Student: The target is a DUF2147 domain-containing protein from Acidobacteriaceae.

Target sequence: MLKLIAGLFLVIAATAQAEEPGVLGNWVEPTGSVIRIAPCGQELCARLIAISKQAPTRFDSNNPDKAKRNQPLCGLTIGHGFHLSDQNHADGGYLYDPKSGRTYHGSMARNGDRLELRGYVGIKLFGRTEVWSRVGNVSECIA

Starting binder: SEEEKLEAKYEAEMVVLVDKINAEKDLAEKQKLFDQLVVILKKWVEVIGLDKNPDFSVDYFVQALRDFLLNN

Predicted structure:
């Protein structure tokens, strides 16, 4: 007679602790879109994987390149060129804001379940920081 | 050095002004704060010698910064 083993609880606890380190993983921004930060070649990239219900469009309609204005926001890379200085800090990147169609210099700093995204002109001093919150797995949008 | 002290002073003043601009919701008040920032920024540009770089335009930099910090 085979009985269920108490080890199932330990496996569940282990999977619940399998969060991605540092700046990597899934982050929800203030309007509700989800961005995934992951390696892309020898740099880190930020990619939209879920679009806020409050988004006015599902397309990159303000892109400065007219030919790109019908591309979906879903799956769009909005950050590239980031390099780790340590697992909690990434620098030297660029952040594209589809709302304005503008690209800024970018840096990242993680503190616990918060990720500080700083967009700036010139040096970091002339910038603005947006705070994203870590989330687990989400249903990724389909482009 | 005296130059390093002036640079640090202007940077500290600009950090405060940028934080105030980013926190301010009223566009007219944002513009007043931005005008104060430009005064200090021009002093900072001179202290660090950036005004002597032929590839640098303080006017273009001020305009790019205005668009970024005051863009709705």
């Amino acid at each position: 007679m085979l009985k269920l083993i108490a080890g199932l609880f330990l496996v569940i606890a282990a999977t619940a602790q399998a969060e991605e380190p540092g700046v990597l993983g899934n982050w929800v921004e203030p309007t509700g879109s989800v961005i995934r930060i992951a390696p892309c070649g020898q740099e880190l990239c930020a990619r939209l994987i879920a679009i806020s219900k409050q988004a006015p469009t599902r397309f990159d309609s303000n892109n400065p390149d007219k030919a790109k204005r019908n591309q979906p926001l879903c799956g769009l890379t909005i950050g590239h060129g980031f390099h780790l200085s340590d697992q909690n800090h990434a620098d030297g990147g660029y952040l594209y804001d589809p709302k304005s169609g503008r690209t800024y210099h970018g840096s990242m700093a993680r503190n616990g379940d918060r990720l500080e995204l700083r967009g700036y002109v010139g040096i970091k001093l002339f910038g603005r920081t947006e705070v994203w919150s870590r989330v687990g797995n989400v249903s990724e949008c389909i482009a | 050095s005296e130059e390093e002290k002036l640079e640090a002073k202007y940077e500290a003043e600009m950090v405060v002004l940028v934080d105030k601009i980013n926190a301010e919701k009223d566009l007219a008040e944002k513009q007043k704060l931005f005008d104060q920032l430009v005064v200090i920024l021009k002093k900072w540009v001179e202290v660090i010698g950036l005004d002597k770089n032929p590839d640098f335009s303080v006017d273009y930099f001020v305009q790019a910064l205005r668009d970024f910090l005051l863009n709705n």

All structures and effects here come from computational prediction and scoring of the interface, with nothing measured by experiment.

What does the binder edit F68W do?

Tutor: Predicted affinity decreases sharply. The binder's Phe68, on helix 3, lies against target Tyr104, Gly119, Tyr120, Val121, Gly127 and Arg128, and its backbone hydrogen-bonds to Arg128. With tryptophan, no reliable binding mode emerges, perhaps because the larger ring does not fit this pocket. The starting design remains the current lead.

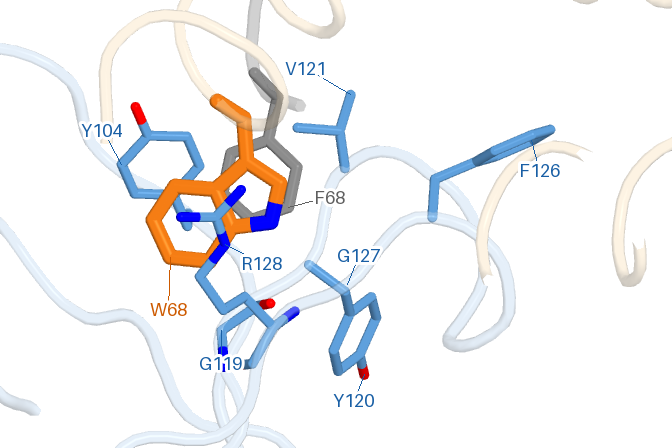
F68W among target Tyr104, Gly119, Tyr120, Val121, Phe126, Gly127 and Arg128, with the old side chain gray, the new one orange and target residues blue. Here and below, any dashes link polar atoms that lie close in one sampled model; the text counts only contacts that most of the models share.

Student: What about V15F+D67N?

Tutor: That design scores far below the current lead. Binder Val15, on helix 1, rests on target Leu125, and binder Asp67 meets target Arg102. After the edits, the binder's placement is uncertain. Added bulk or a lost charge attraction could be responsible, but the pair does not separate them.

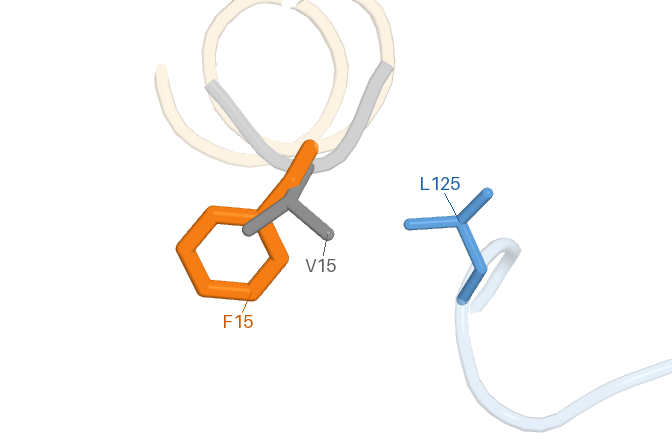
V15F beside target Leu125.

Student: And V15K alone?

Tutor: It is a better predicted binder and becomes the current lead. Valine sits against target Leu125, whereas lysine only grazes it in this model, so the contacts do not explain the gain.

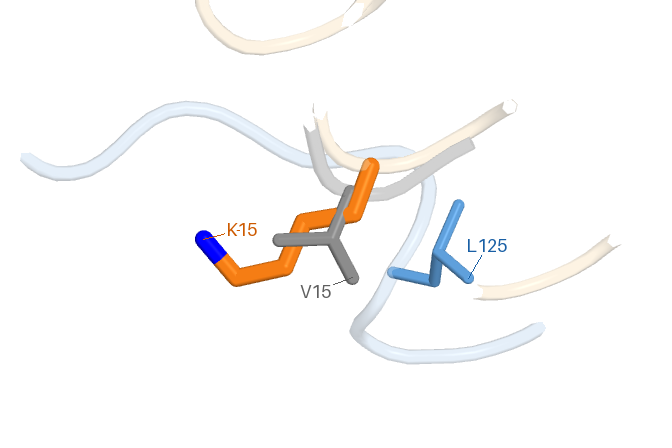
V15K beside target Leu125.

Student: What happens on adding E3R+Y60D?

Tutor: Predicted affinity increases, and both edits join V15K in the current lead. Neither binder position keeps a stable contact with the target, before or after. Longer-range electrostatics or an effect on the binder's own helices is possible, but neither edit can be credited individually.

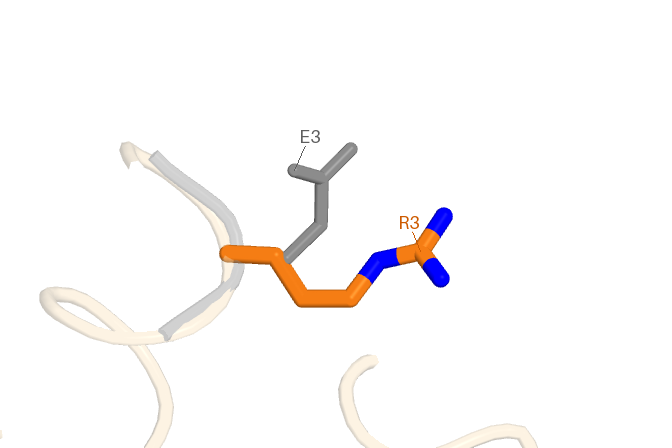
E3R, with no target residue near enough to draw.

Student: How does L65A fare?

Tutor: It is far inferior by the score. Leu65, on the binder's helix 3, presses against target Phe126, and the alanine design has no well-defined bound position. A methyl group is probably too short to reach that ring, leaving a gap in the hydrophobic surface.

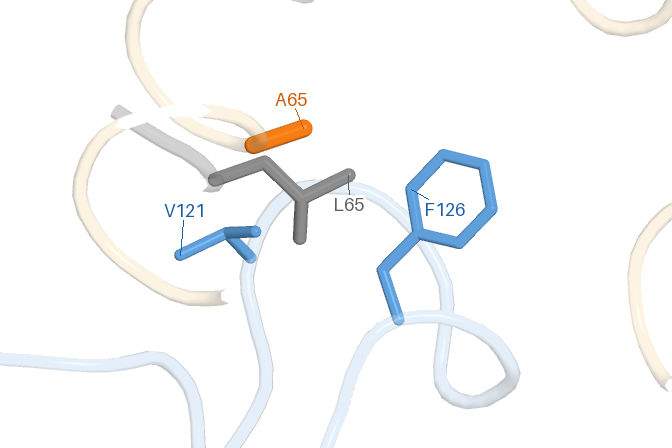
L65A near target Val121 and Phe126.

Student: What does F68E+N72R give?

Tutor: A much poorer predicted binder. In the current lead, Phe68 fills the pocket around target Tyr104 and Val121, while Asn72, at the binder's end, just brushes target Asp97 and Arg128. The edited binder cannot be placed with confidence. Burying a carboxylate in place of an aromatic ring seems the likelier cause, though N72R may contribute.

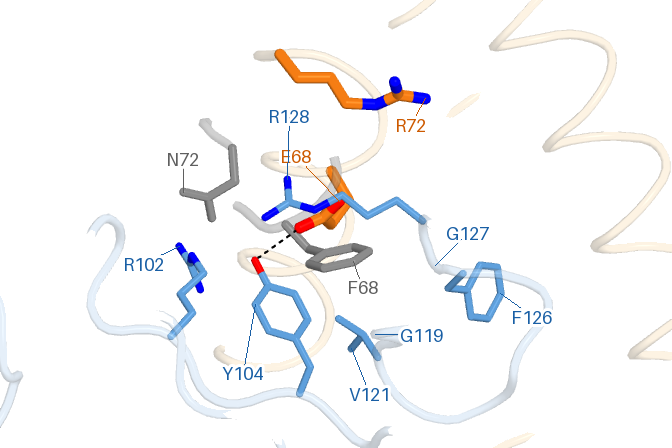
F68E+N72R with target Arg102, Tyr104, Gly119, Val121, Phe126, Gly127 and Arg128.

Student: What about R66K?

Tutor: Predicted affinity is essentially unchanged, so the current lead keeps Arg66. Neither side chain consistently reaches the target, and the swap preserves the positive charge, which may be why it matters so little.

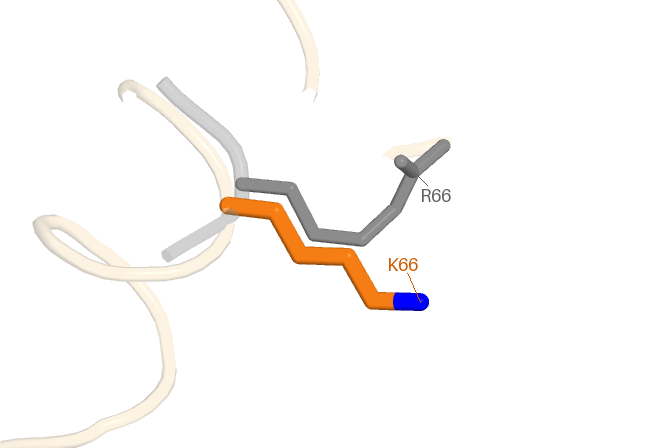
R66K, with no target residue close enough to show.

Student: And F61R?

Tutor: Predicted affinity decreases steeply. In the current lead, Phe61 on helix 3 covers target Val121, Gly122 and Phe126. Arginine yields no convincing complex, plausibly because this nonpolar patch offers nothing to offset the cost of stripping water from its charge.

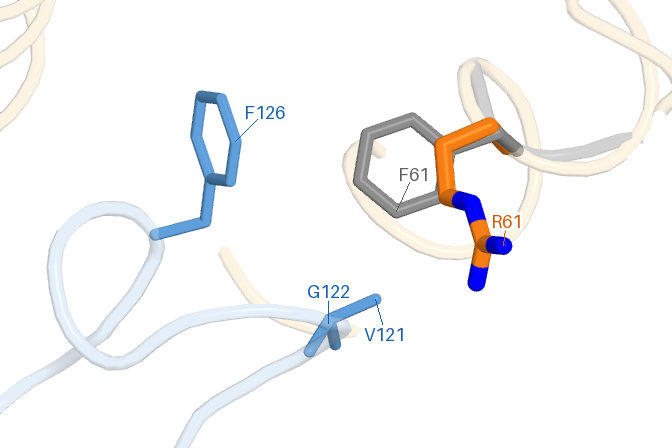
F61R laid onto the earlier design's pose, with target Val121, Gly122 and Phe126.

Student: How does M14I+N22L compare?

Tutor: It scores far below the current lead. On binder helix 1, Met14 contacts target Phe126, and isoleucine contacts both that ring and Leu125. Binder Asn22 hydrogen-bonds to the backbone of target Gly127 and leans on Arg128; leucine keeps the Arg128 contact, but its side chain cannot make the bond.

Elsewhere, binder Leu65 gains target Val121, binder Phe61 loses target Gly122, and binder Phe68 loses its backbone bond to target Arg128. The missing hydrogen bonds may outweigh the new packing, although the two edits' effects cannot be disentangled.

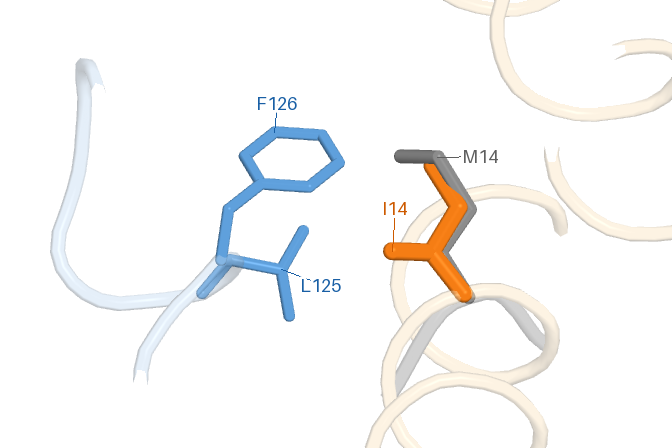
M14I beside target Leu125 and Phe126.

Student: What does L69F do?

Tutor: This design scores above the current lead and replaces it. Leu69, on binder helix 3, only skims target Arg128, whereas phenylalanine settles against target Phe126. Binder Leu65 also picks up target Val121. The added ring probably helps enclose the target's aromatic side chain, extending the hydrophobic interface.

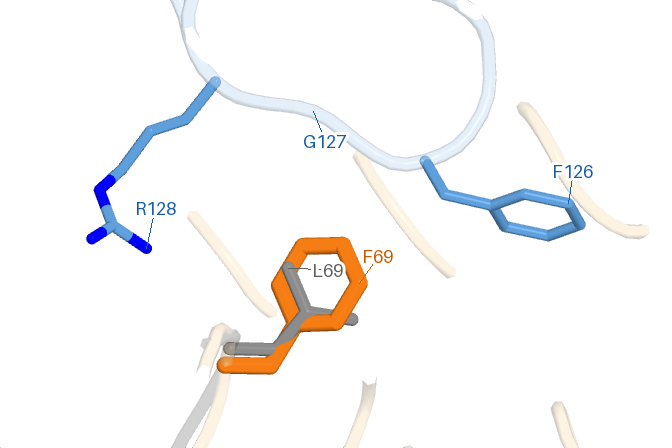
L69F with target Phe126, Gly127 and Arg128.

Student: How about M14W?

Tutor: It makes a far poorer predicted binder. Binder Met14 now lies across target Leu125 and Phe126, and with tryptophan the bound arrangement becomes uncertain. Flexible methionine can mold itself to these residues, while a broad, rigid indole may crowd them.

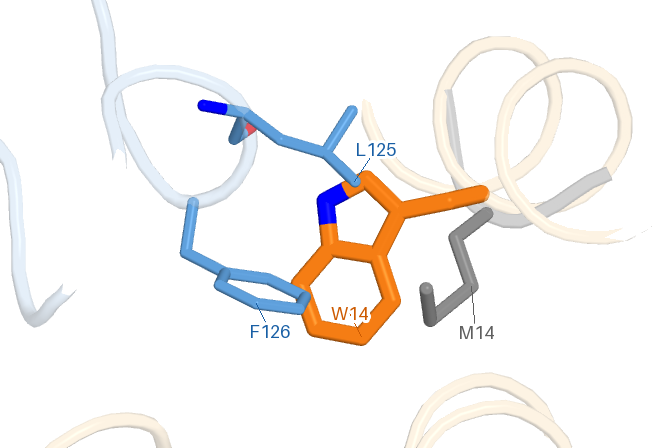
M14W overlaid on the earlier design's pose, with target Leu125 and Phe126.

Student: What is the result for F61W?

Tutor: By the score, it is greatly inferior. Binder Phe61 touches target Val121 and Phe126, but tryptophan retains only Phe126. Binder Trp44 also loses target Phe126, and binder Phe68 loses target Tyr120, suggesting that the larger ring disturbs the wider fit. Together with F61R, this implies that both size and nonpolar character matter here.

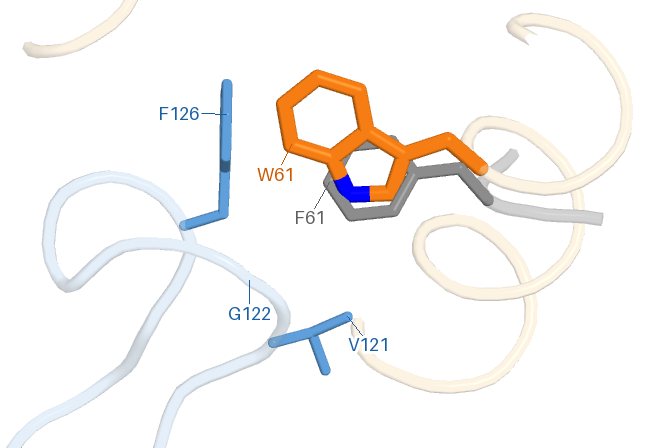
F61W with target Val121, Gly122 and Phe126.

Student: And W44H?

Tutor: There is a large decrease in predicted affinity. Trp44, on binder helix 2, spans target Ile123 and Phe126. Histidine makes no lasting target contact, and binder Glu11 loses its hold on target Leu125 as well. The smaller, more polar ring probably lacks the reach and surface to cover this hydrophobic loop.

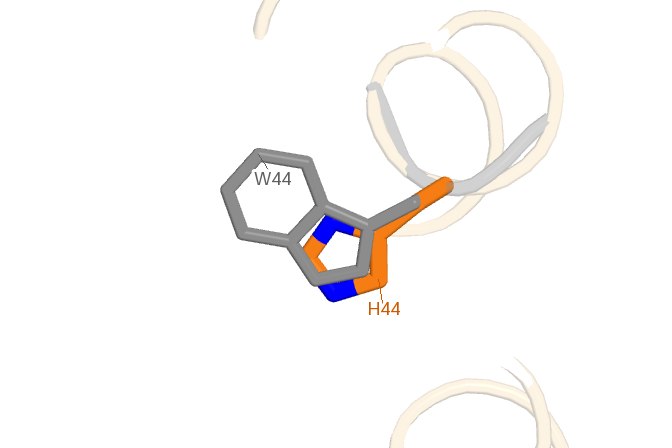
W44H with the old binder laid onto the new pose and no target residue near enough to draw.

Student: Where does V18L+F69V stand?

Tutor: Far below the current lead by the score. Binder Val18 lightly touches target Leu125, Phe126 and Gly127, while binder Phe69 rests on Phe126. With both edits, no dependable complex is predicted. Leucine may crowd the target loop, valine may leave its ring uncovered, or both may happen.

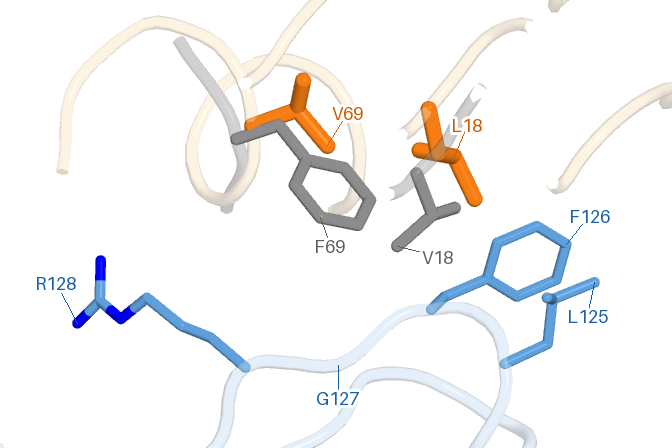
V18L+F69V with target Leu125, Phe126, Gly127 and Arg128.

Student: What about R3K?

Tutor: It scores about level with the current lead, which retains Arg3. Both residues are positively charged and neither engages the target steadily, so the interface has little apparent reason to change.

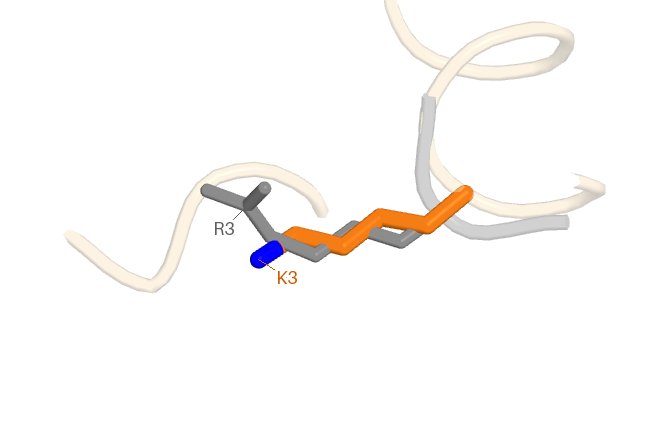
R3K, with no target residue within drawing distance.

Student: What does E11G do?

Tutor: Predicted affinity stays about the same, and Glu11 remains in the current lead. Glutamate lies along target Leu125, while glycine hardly reaches it. That contact seems to contribute little, perhaps because a charged side chain is only a modest partner for leucine.

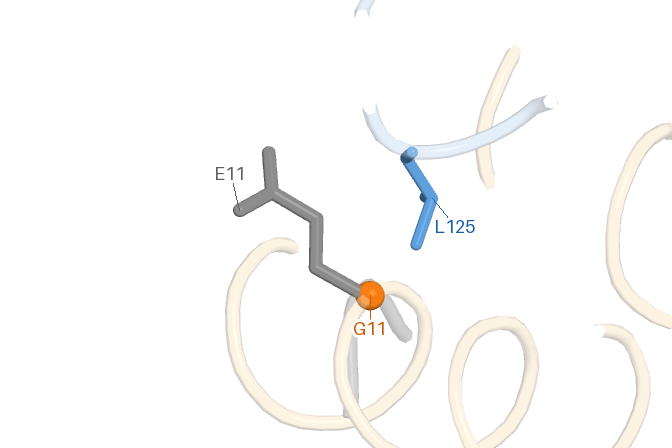
E11G beside target Leu125.

Student: And D67L?

Tutor: It is a comparable predicted binder, so the current lead keeps Asp67. Aspartate and leucine both sit against target Arg102. This suggests that the negative charge is dispensable, possibly because leucine can use the hydrocarbon part of the arginine side chain.

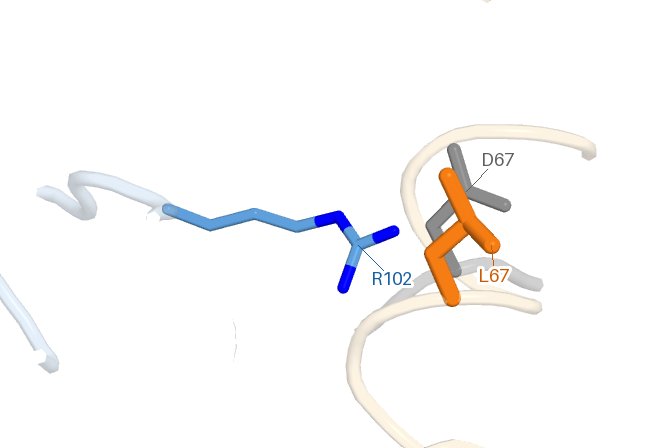
D67L beside target Arg102.

Student: Which design is best overall?

Tutor: The one carrying E3R+V15K+Y60D+L69F. It scores far above the starting design, and its interface is confidently predicted, with binder Lys15 resting against target Leu125 in this model.

Final binder: SEREKLEAKYEAEMKVLVDKINAEKDLAEKQKLFDQLVVILKKWVEVIGLDKNPDFSVDDFVQALRDFFLNN

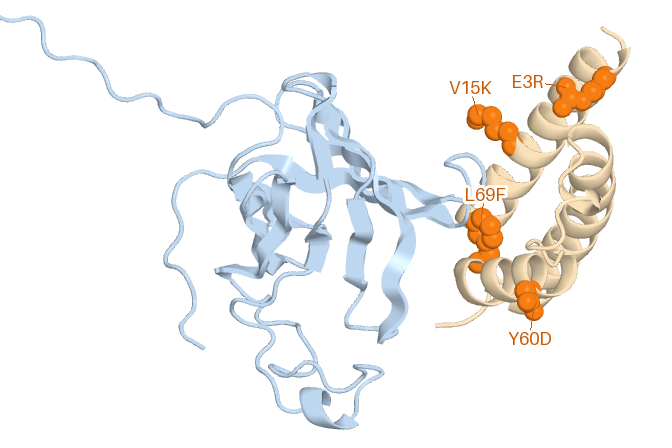
The whole final complex, with the target pale blue, the binder pale orange and side chains that differ from the start as orange spheres.

Student: So what does this target want from a binder?

Tutor: The predictions favor a closely fitted hydrophobic surface around the target's Val121 to Arg128 stretch, centered on Phe126. On the binder, that means phenylalanine at 68 for the pocket by target Tyr104, phenylalanine at 61 and 69, tryptophan at 44 and leucine at 65. Flexible Met14 and the unvaried Leu41 complete the binder's cover of target Phe126.

They also appear to favor keeping the hydrogen bonds from binder Asn22 to target Gly127 and from the binder's Phe68 backbone to target Arg128, though no edit isolates either. Lysine is preferred to valine at binder position 15, and Arg3 with Asp60 is favored as a pair, for reasons the contacts leave open. Binder positions 3, 11, 66 and 67 tolerate the single edits tried.

The predictions argue against shrinking the binder's Trp44 or Leu65, placing a charge at 61 or probably 68, and enlarging 14, 61 or 68 to tryptophan. They favor extra hydrophobic bulk where it makes a new contact without disturbing the existing ones.